# Tuning a minibinder against ubiquitin-related modifier 1

The target, ubiquitin-related modifier 1 from Acipenser: MGMTSCEETEEEPRFCEEAPGYRAKMAAPIDLHLEFGGGAELLFGGVKDHHVKLPSQSEPWNVKQLLAWIKTNLLRERPELFIQGDTVRPGILVLINDADWELMGELDYMLEDQDNVVFISTLHGG

The starting design, a helical minibinder of 65 residues: QPDYRDLFRRLYELFSYYDPDDGEFLQEIFERLSEKYSDEKIARVLEHLLKKFKEFYEEEEEEDQ

Predicted complex (target, then binder):
């Protein structure tokens, strides 16, 4: 007798939450090693080495998003000395896994777990 | 091709002038590069860093000039 009413499937259909065809899983979190030097570390409390975990998100992380994350989560003061617009200040050299980021795609480089990103400022105190 | 060791020494002196810890930082980066890359790639990275350093210097000096 309750078969038709019980078709509300008493457990509620979980289609929205467990839709297998949606690739519901977000990208895995990414562990990064960030290094700041040449004076850039001063904007981060004097700490040169940062081991960070980027949270899972629906799209893959690229360097542009990393910079936004750094600005929000690691910069202690004076973001204008590190970031200009959506990229690094022009006086900063970026290495990705010890290669010049210009060879890796710059802001569009897709970060991978265990990547090492170095920011070398040519400004000290300035 | 240029001798990257001269490029490195020049950059090391410039960074160390501002802060000795900056020279040590650069030296650690250079040592990692020398373990992984050919002399040519190392020279490209060092030339790029020197170019950025020179652009910074020229901006400040030109305001004085």
């Amino acid at each position: 007798m309750g078969m038709t009413s019980c078709e509300e499937t008493e457990e509620e259909p979980r289609f929205c939450e467990e839709a297998p065809g949606y690739r519901a899983k977000m990208a895995a979190p990414i562990d990064l090693h960030l290094e700041f030097g040449g004076g850039a570390e001063l904007l981060f409390g004097g700490v040169k080495d940062h081991h960070v975990k980027l949270p899972s998100q629906s799209e893959p992380w690229n360097v542009k998003q990393l910079l936004a994350w750094i600005k929000t989560n690691l910069l202690r003061e004076r973001p204008e000395l590190f970031i200009q617009g959506d990229t690094v200040r022009p006086g900063i050299l970026v290495l990705i896994n010890d290669a010049d980021w210009e060879l890796m795609g710059e802001l569009d480089y897709m970060l991978e777990d265990q990547d090492n990103v170095v920011f070398i400022s040519t400004l000290h105190g300035g | 091709q240029p001798d990257y060791r001269d490029l490195f020494r020049r950059l090391y002196e410039l960074f160390s002038y501002y802060d000795p810890d900056d020279g040590e930082f650069l030296q650690e980066i250079f040592e990692r590069l020398s373990e992984k890359y050919s002399d040519e790639k190392i020279a490209r990275v060092l030339e790029h860093l020197l170019k950025k350093f020179k652009e910074f210097y020229e901006e400040e000096e030109e305001e004085d000039q």

The site centers on target strands carrying Glu35, Phe36, Gly37, Leu93, Leu95, Val118 and Ile120. Around them lie loops bearing Gly38, Lys48, Asp98, Asp100 and Thr122, and helices bearing Glu41, Glu102 and Leu103.

All structures and outcomes here are computed from the predicted interface, not measured. Each mutant is built on and compared with the working design, the best one so far.

## 1. Ser16→Thr and Leu26→Met

Neither Ser16, in the binder's first helix, nor Leu26, in its second, keeps steady contact with the target. The mutant ranks far lower and has no reliable predicted pose. The contacts don't explain why, and either change could be responsible.

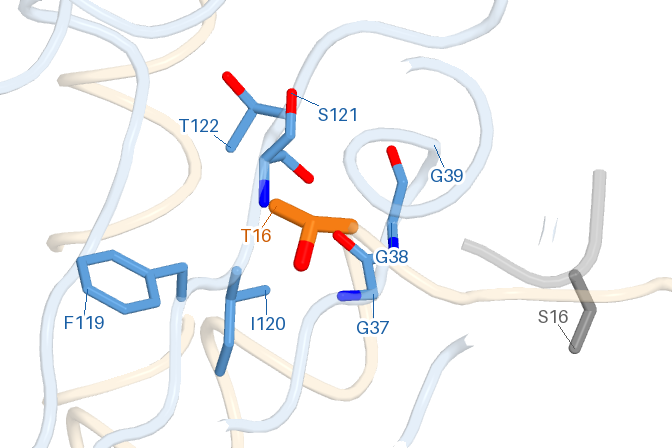
Ser16→Thr overlaid on the earlier pose near target Gly38 and Ile120, with the old side chain gray, the new one orange and target residues blue. Each close-up shows one of several predicted models, with close polar atoms joined by dashes; only those that persist from model to model count as bonds in the text.

## 2. Phe25→Met

Phe25, on the binder's second helix, lies against target Phe36, Gly37, Val118 and Ile120. With methionine, the design ranks lower and its placement becomes uncertain. In this background, a flexible chain may cover the patch less well than a flat ring.

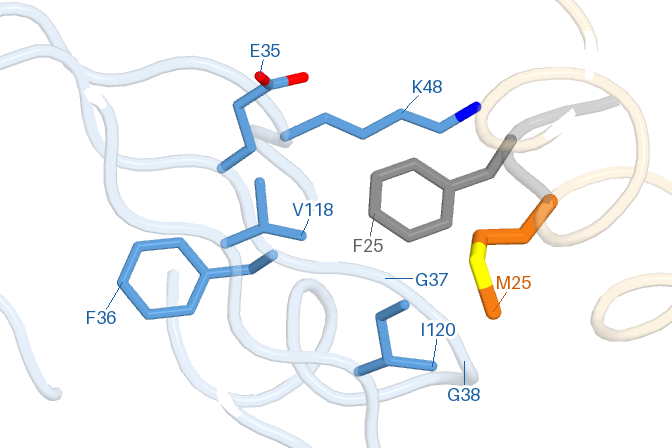
Phe25→Met beside target Phe36, Gly37, Val118 and Ile120.

## 3. Phe25→Asn and Val45→Thr

The same ring becomes a small amide, while the binder's third-helix Val45, which grazes target Leu95, gains a hydroxyl. This mutant ranks lower, without a dependable pose. Both changes put polar groups near greasy target surface, a plausible cost that can't be divided between them.

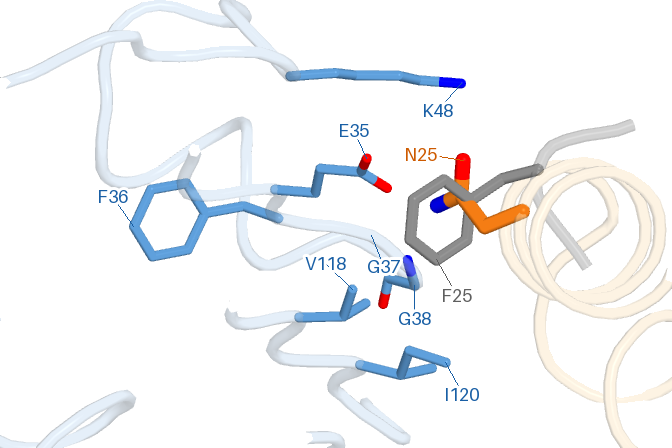
Phe25→Asn near target Gly37, Val118 and Ile120.

## 4. Asp21→Glu

Asp21, early in the binder's second helix, only brushes target Lys48. Lengthening it leaves the rank about the same. Glu21 forms a salt bridge with that lysine, but binder Asp22 loses its hydrogen bond to the backbone of target Gly38, perhaps offsetting the gain. The starting sequence stays.

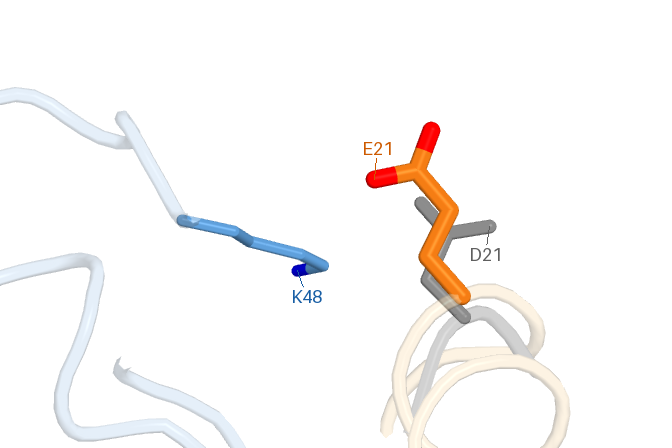
Asp21→Glu with target Lys48.

## 5. Phe15→Leu, Leu33→Met and His48→Ser

The binder's first-helix Phe15 rests on target Gly38 and Ile120, and its second-helix Leu33 on target Asp98. His48, in the third helix, lies against target Leu93 and hydrogen-bonds to Asp100 and Glu102.

The mutant ranks higher and becomes the working design. Met33 keeps the Asp98 contact, Leu15 has no steady partner, and Ser48 only skims target Leu93 and Asp100. Lost contacts hardly explain a gain, though smaller side chains might let the helices settle better.

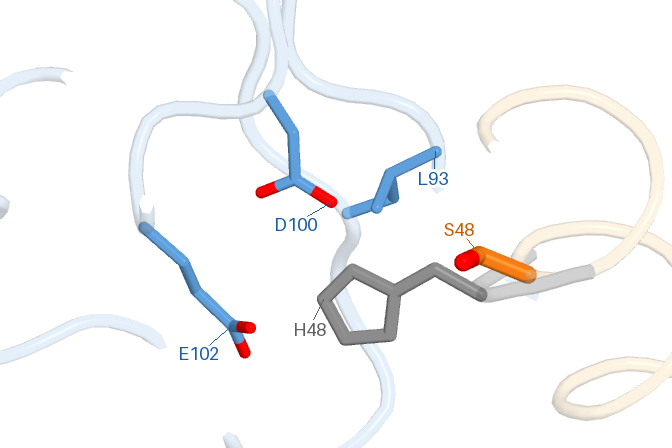
His48→Ser beside target Leu93, Asp100 and Glu102.

## 6. Arg32→Lys, Leu49→Tyr and Glu60→Arg

The binder's second-helix Arg32 makes salt bridges with target Glu35 and Asp98 and a hydrogen bond to Asn116. On the third helix, Leu49 sits against target Leu93 and Ile120, while Glu60 has no regular partner.

The result ranks far lower, with no convincing pose. Lysine may fail to span the acids as arginine's broad head does, or tyrosine may crowd the leucine's space.

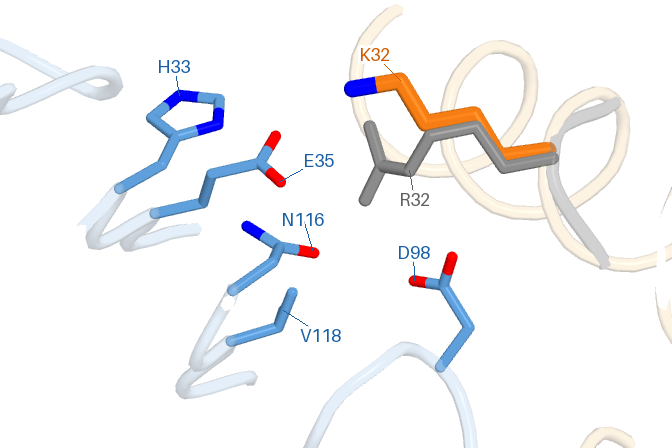
Arg32→Lys, overlaid on the earlier pose, with target Glu35, Asp98 and Asn116.

## 7. Met33→Ile

The binder's Met33 leans on target Asp98. This single change ranks far lower and leaves the pose unresolved. Both leucine and methionine have fitted here, so isoleucine's branch next to the backbone may disturb the helix or its packing.

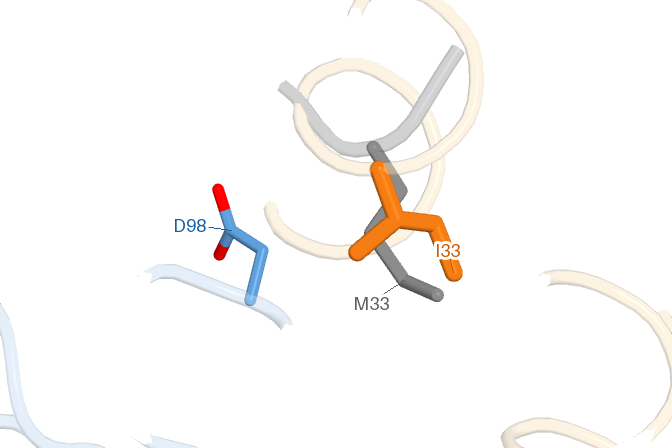
Met33→Ile next to target Asp98.

## 8. Asp21→Glu

The binder's Asp21 still grazes target Lys48, and glutamate is now tried in the updated working design. The rank holds about level, so the change is dropped. This time Glu21 merely brushes the lysine, suggesting that the earlier salt bridge is easily lost.

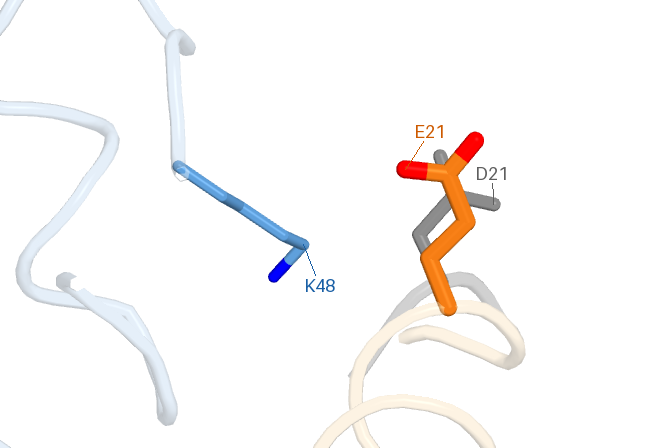
Asp21→Glu near target Lys48.

## 9. Ile29→Trp, Arg32→Tyr and Phe56→Asn

On the binder's second helix, Ile29 meets target Val118 and Arg32 pairs with target Glu35 and Asp98. Third-helix Phe56 covers target Thr122 and Leu123.

Together the changes rank far lower, and no trustworthy pose emerges. Tryptophan's bulk, the missing positive charge and the loss of a hydrophobic ring could each contribute.

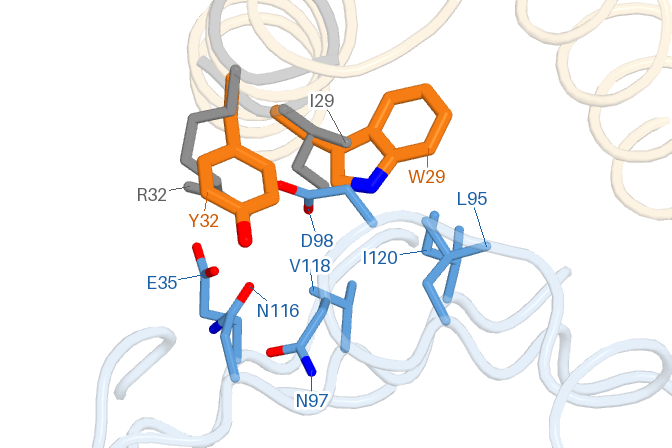
Arg32→Tyr and Ile29→Trp, overlaid on the earlier pose, near target Glu35, Asp98 and Val118.

## 10. Lys36→His, Tyr37→Phe and Phe56→Ile

Lys36, ending the binder's second helix, forms a salt bridge with target Asp98. In the following loop, Tyr37 touches target Asp98 and Ala99 and hydrogen-bonds to the Asn97 backbone. Binder Phe56 lies on target Thr122 and Leu123.

This mutant ranks far lower and cannot be placed reliably. Histidine is mostly uncharged and phenylalanine has no hydroxyl, so the grip on this target loop probably suffers, though Ile56 may also matter.

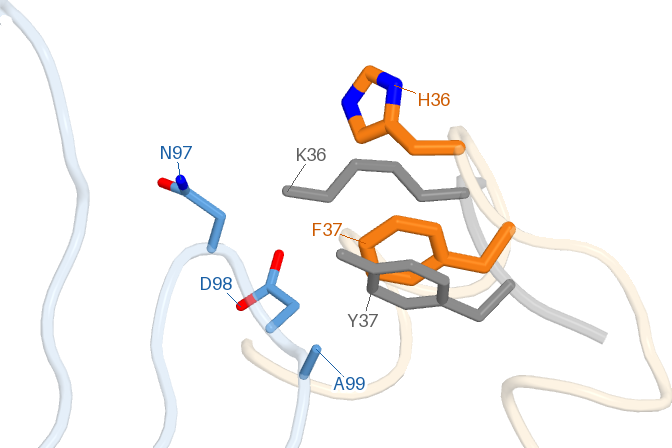
Tyr37→Phe and Lys36→His beside target Asn97, Asp98 and Ala99.

## 11. Phe25→His, Tyr37→Met and Phe56→Val

All three changes replace binder rings: Phe25 over target Glu35 to Gly37, Val118 and Ile120; Tyr37 on target Asn97 to Ala99; and Phe56 on target Thr122 and Leu123.

The design ranks far lower. His25 hydrogen-bonds to target Glu35 but leaves the hydrophobic patch, Met37 scarcely reaches Asp98, and Val56 keeps only Thr122. The new bond apparently cannot repay so much lost packing.

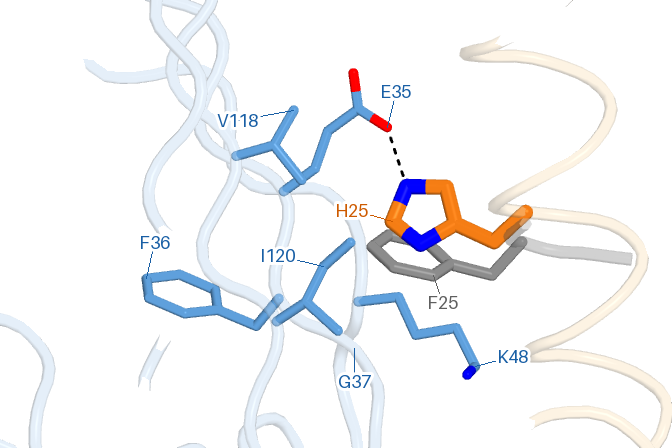
Phe25→His with target Glu35, Val118 and Ile120.

## 12. Asp19→Asn

Asp19, in the binder's first loop, sits near the like-charged target Glu41. Neutralizing it makes little difference to the rank, and the change is not kept. Asn19 finds no steady partner and binder Ile29 slips off target Val118, which may cancel any relief from repulsion.

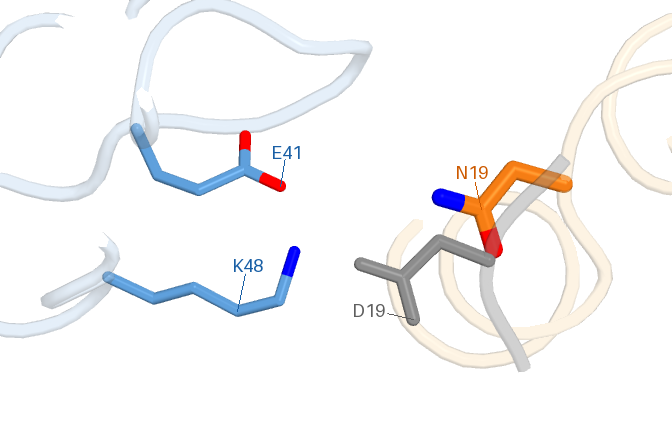
Asp19→Asn near target Glu41 and Lys48.

## 13. Asp19→Asn, Phe25→Met and Tyr57→Asp

Binder Asp19 is still near target Glu41, and Phe25 covers the patch around target Gly37 and Ile120. Tyr57, on the third helix, grazes target His124.

The combination ranks higher, and all three changes carry forward. Asn19 brushes Glu41 without a charge clash, Met25 holds Gly37 and Ile120, and Asp57 has no lasting contact. Binder Asp21 now meets target Lys48, and Ile29 meets Asp98. Methionine alone ranked lower in mutant 2, so its value seems to depend on its surroundings, and no single change earns the credit.

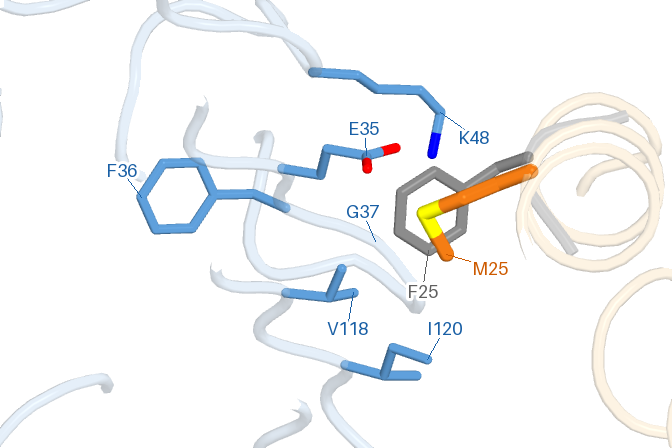
Phe25→Met over target Gly37, Val118 and Ile120.

## 14. Asp22→Thr

The binder's second-helix Asp22 hydrogen-bonds to the backbone of target Gly38 and pairs with Lys48, but also sits near the acidic Glu41. Threonine ranks higher, giving a new working design.

Thr22 keeps the backbone bond while shedding both charge interactions. Binder Met25, Val45 and Ser48 gain packing on target Phe36, Ala99 and Asp100, respectively, although Asp21 and Ile29 lose some. Removing the repulsion is likely worth more than the salt bridge.

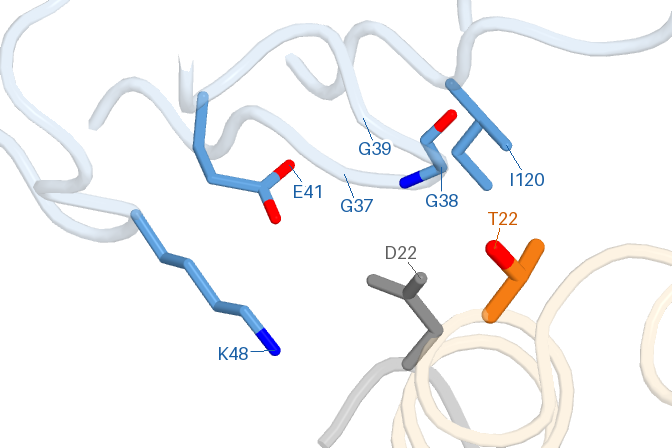
Asp22→Thr beside target Gly38, Glu41 and Lys48.

## 15. Met33→Ile, Lys36→Arg and Lys54→Glu

Binder Met33 and Lys36 both lie against target Asp98, with Lys36 adding a salt bridge there and a hydrogen bond to the Asn97 backbone. Third-helix Lys54 has no steady contact.

The mutant ranks far lower. Ile33 still meets Asp98 and Glu54 has no partner, but Arg36 only grazes Asn97, and binder Tyr37 comes off Asp98. A looser hold on this loop is a likely cause, though Ile33 was also costly by itself.

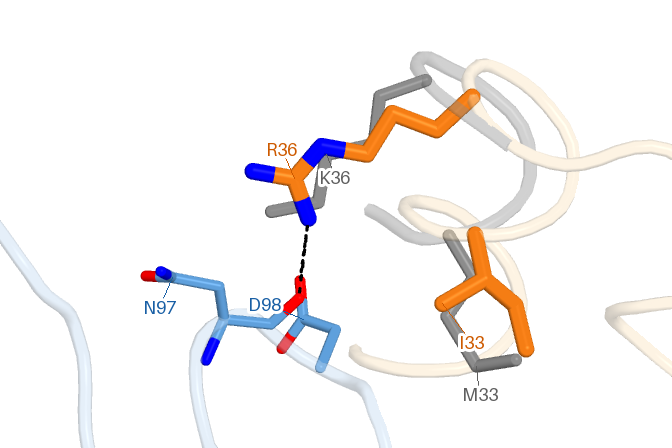
Lys36→Arg and Met33→Ile with target Asn97 and Asp98.

## 16. Leu15→Ile, Tyr18→Phe and Glu60→Lys

In the binder's first helix, Leu15 lightly touches target Leu93 and Thr122, and Tyr18 has no consistent partner. Third-helix Glu60 skims target His124 and Gly125.

This set ranks lower. Phe18 gains packing on target Leu123, Ile15 loses its light contacts, and Lys60 still brushes His124. These small shifts offer no clear explanation.

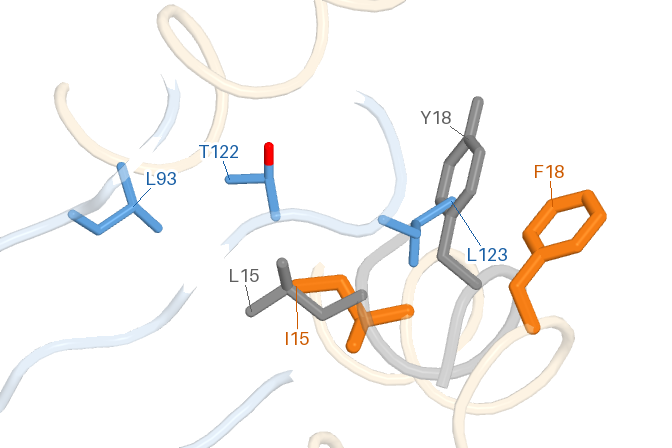
Tyr18→Phe and Leu15→Ile near target Leu93, Thr122 and Leu123.

## 17. Thr22→Ala and Val45→Ile

Binder Thr22 hydrogen-bonds to the backbone of target Gly38, and Val45 rests on target Ala99. The pair of changes ranks higher and is carried forward.

Ile45 stays on Ala99, while Ala22 only grazes the target. Binder Asn19 and Asp21 now bond to the Gly38 backbone and Leu15 settles on target Leu93, although Lys36 and Lys52 give up some contacts. Alanine may make room for its neighbors, or isoleucine may fill its space better.

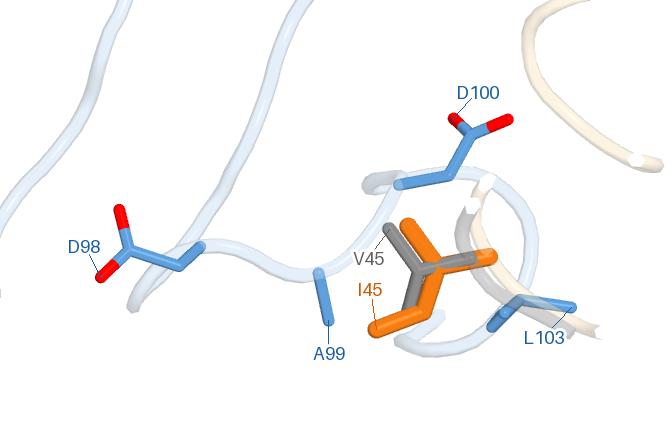
Val45→Ile beside target Ala99, Asp100 and Leu103.

## 18. Leu26→Met and Arg44→Ile

Binder Leu26 just reaches target Ile120, and third-helix Arg44 just reaches target Leu103. The rank is essentially unchanged, so neither change is kept.

Ile44 and Ile45 pack on Leu103, and Met26 brushes target Leu93, Leu95 and Ile120. Binder Leu15, Asp21 and Met25 lose packing, so the gains and losses may balance. Tolerance of Met26 here casts suspicion on Thr16 in mutant 1, though the backgrounds differ.

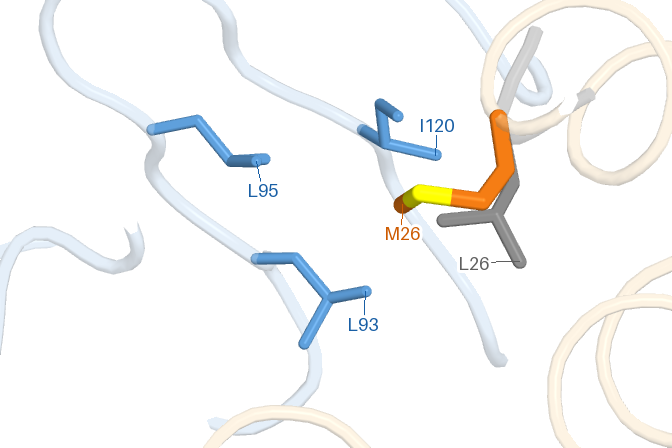
Leu26→Met near target Leu93, Leu95 and Ile120.

## 19. Leu49→Lys

The binder's Leu49 nestles against target Leu93, Leu95 and Asp100. With lysine, the design ranks far lower.

Lys49 makes salt bridges with target Asp100 and Glu102 and still meets Leu93, but loses Leu95 and the backbone hydrogen bond to Asp100. Binder Leu15, Asp21 and Met25 also lose packing. The new charge pairs probably cannot replace leucine's snug hydrophobic fit.

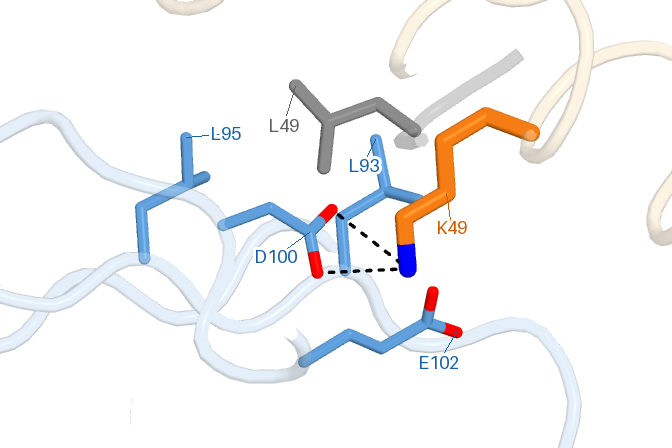
Leu49→Lys among target Leu93, Leu95, Asp100 and Glu102.

## The final design

Mutant 17 is the best overall, ranking far higher than the start, with a confidently predicted interface. It carries Phe15→Leu, Asp19→Asn, Asp22→Ala, Phe25→Met, Leu33→Met, Val45→Ile, His48→Ser and Tyr57→Asp.

Its sequence: QPDYRDLFRRLYELLSYYNPDAGEMLQEIFERMSEKYSDEKIARILESLLKKFKEFDEEEEEEDQ

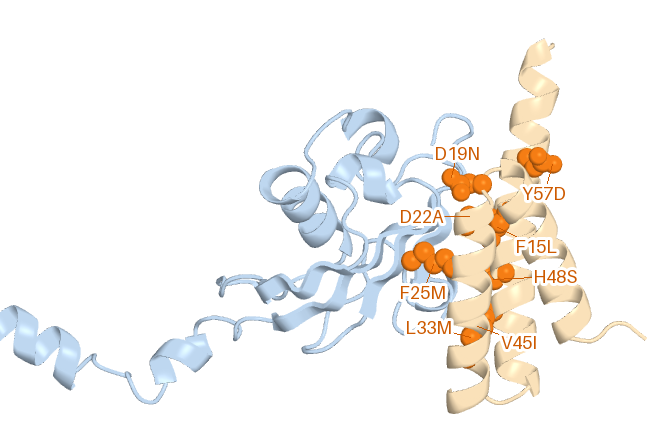
The final complex, with the target pale blue, the binder pale orange and side chains that differ from the start as orange spheres.

## What this target wants

The predictions favor hydrophobic side chains over the target's strands. Binder Met25 and Ile29 cover the area around target Val118, while Leu15, Leu49 and Phe53 gather on target Leu93. Nearby, binder Ile45 meets target Ala99 and Phe56 meets Pro90 and Gly91.

Around target Asp98, they favor binder Arg32 and Lys36 for salt bridges, Met33 for packing, and Tyr37 for its bond to the Asn97 backbone. Binder Lys52 pairs with target Glu102. Near target Gly38, they favor a small, uncharged residue at binder position 22, with Asn19 and Asp21 bonding to the target backbone.

They disfavor isoleucine at binder position 33 and lysine at 49. Polar residues at 25 and replacements of Arg32, Lys36, Tyr37 or Phe56 also fare poorly, though only in combinations. Above all, the predictions discourage trading hydrophobic packing for an extra salt bridge or hydrogen bond.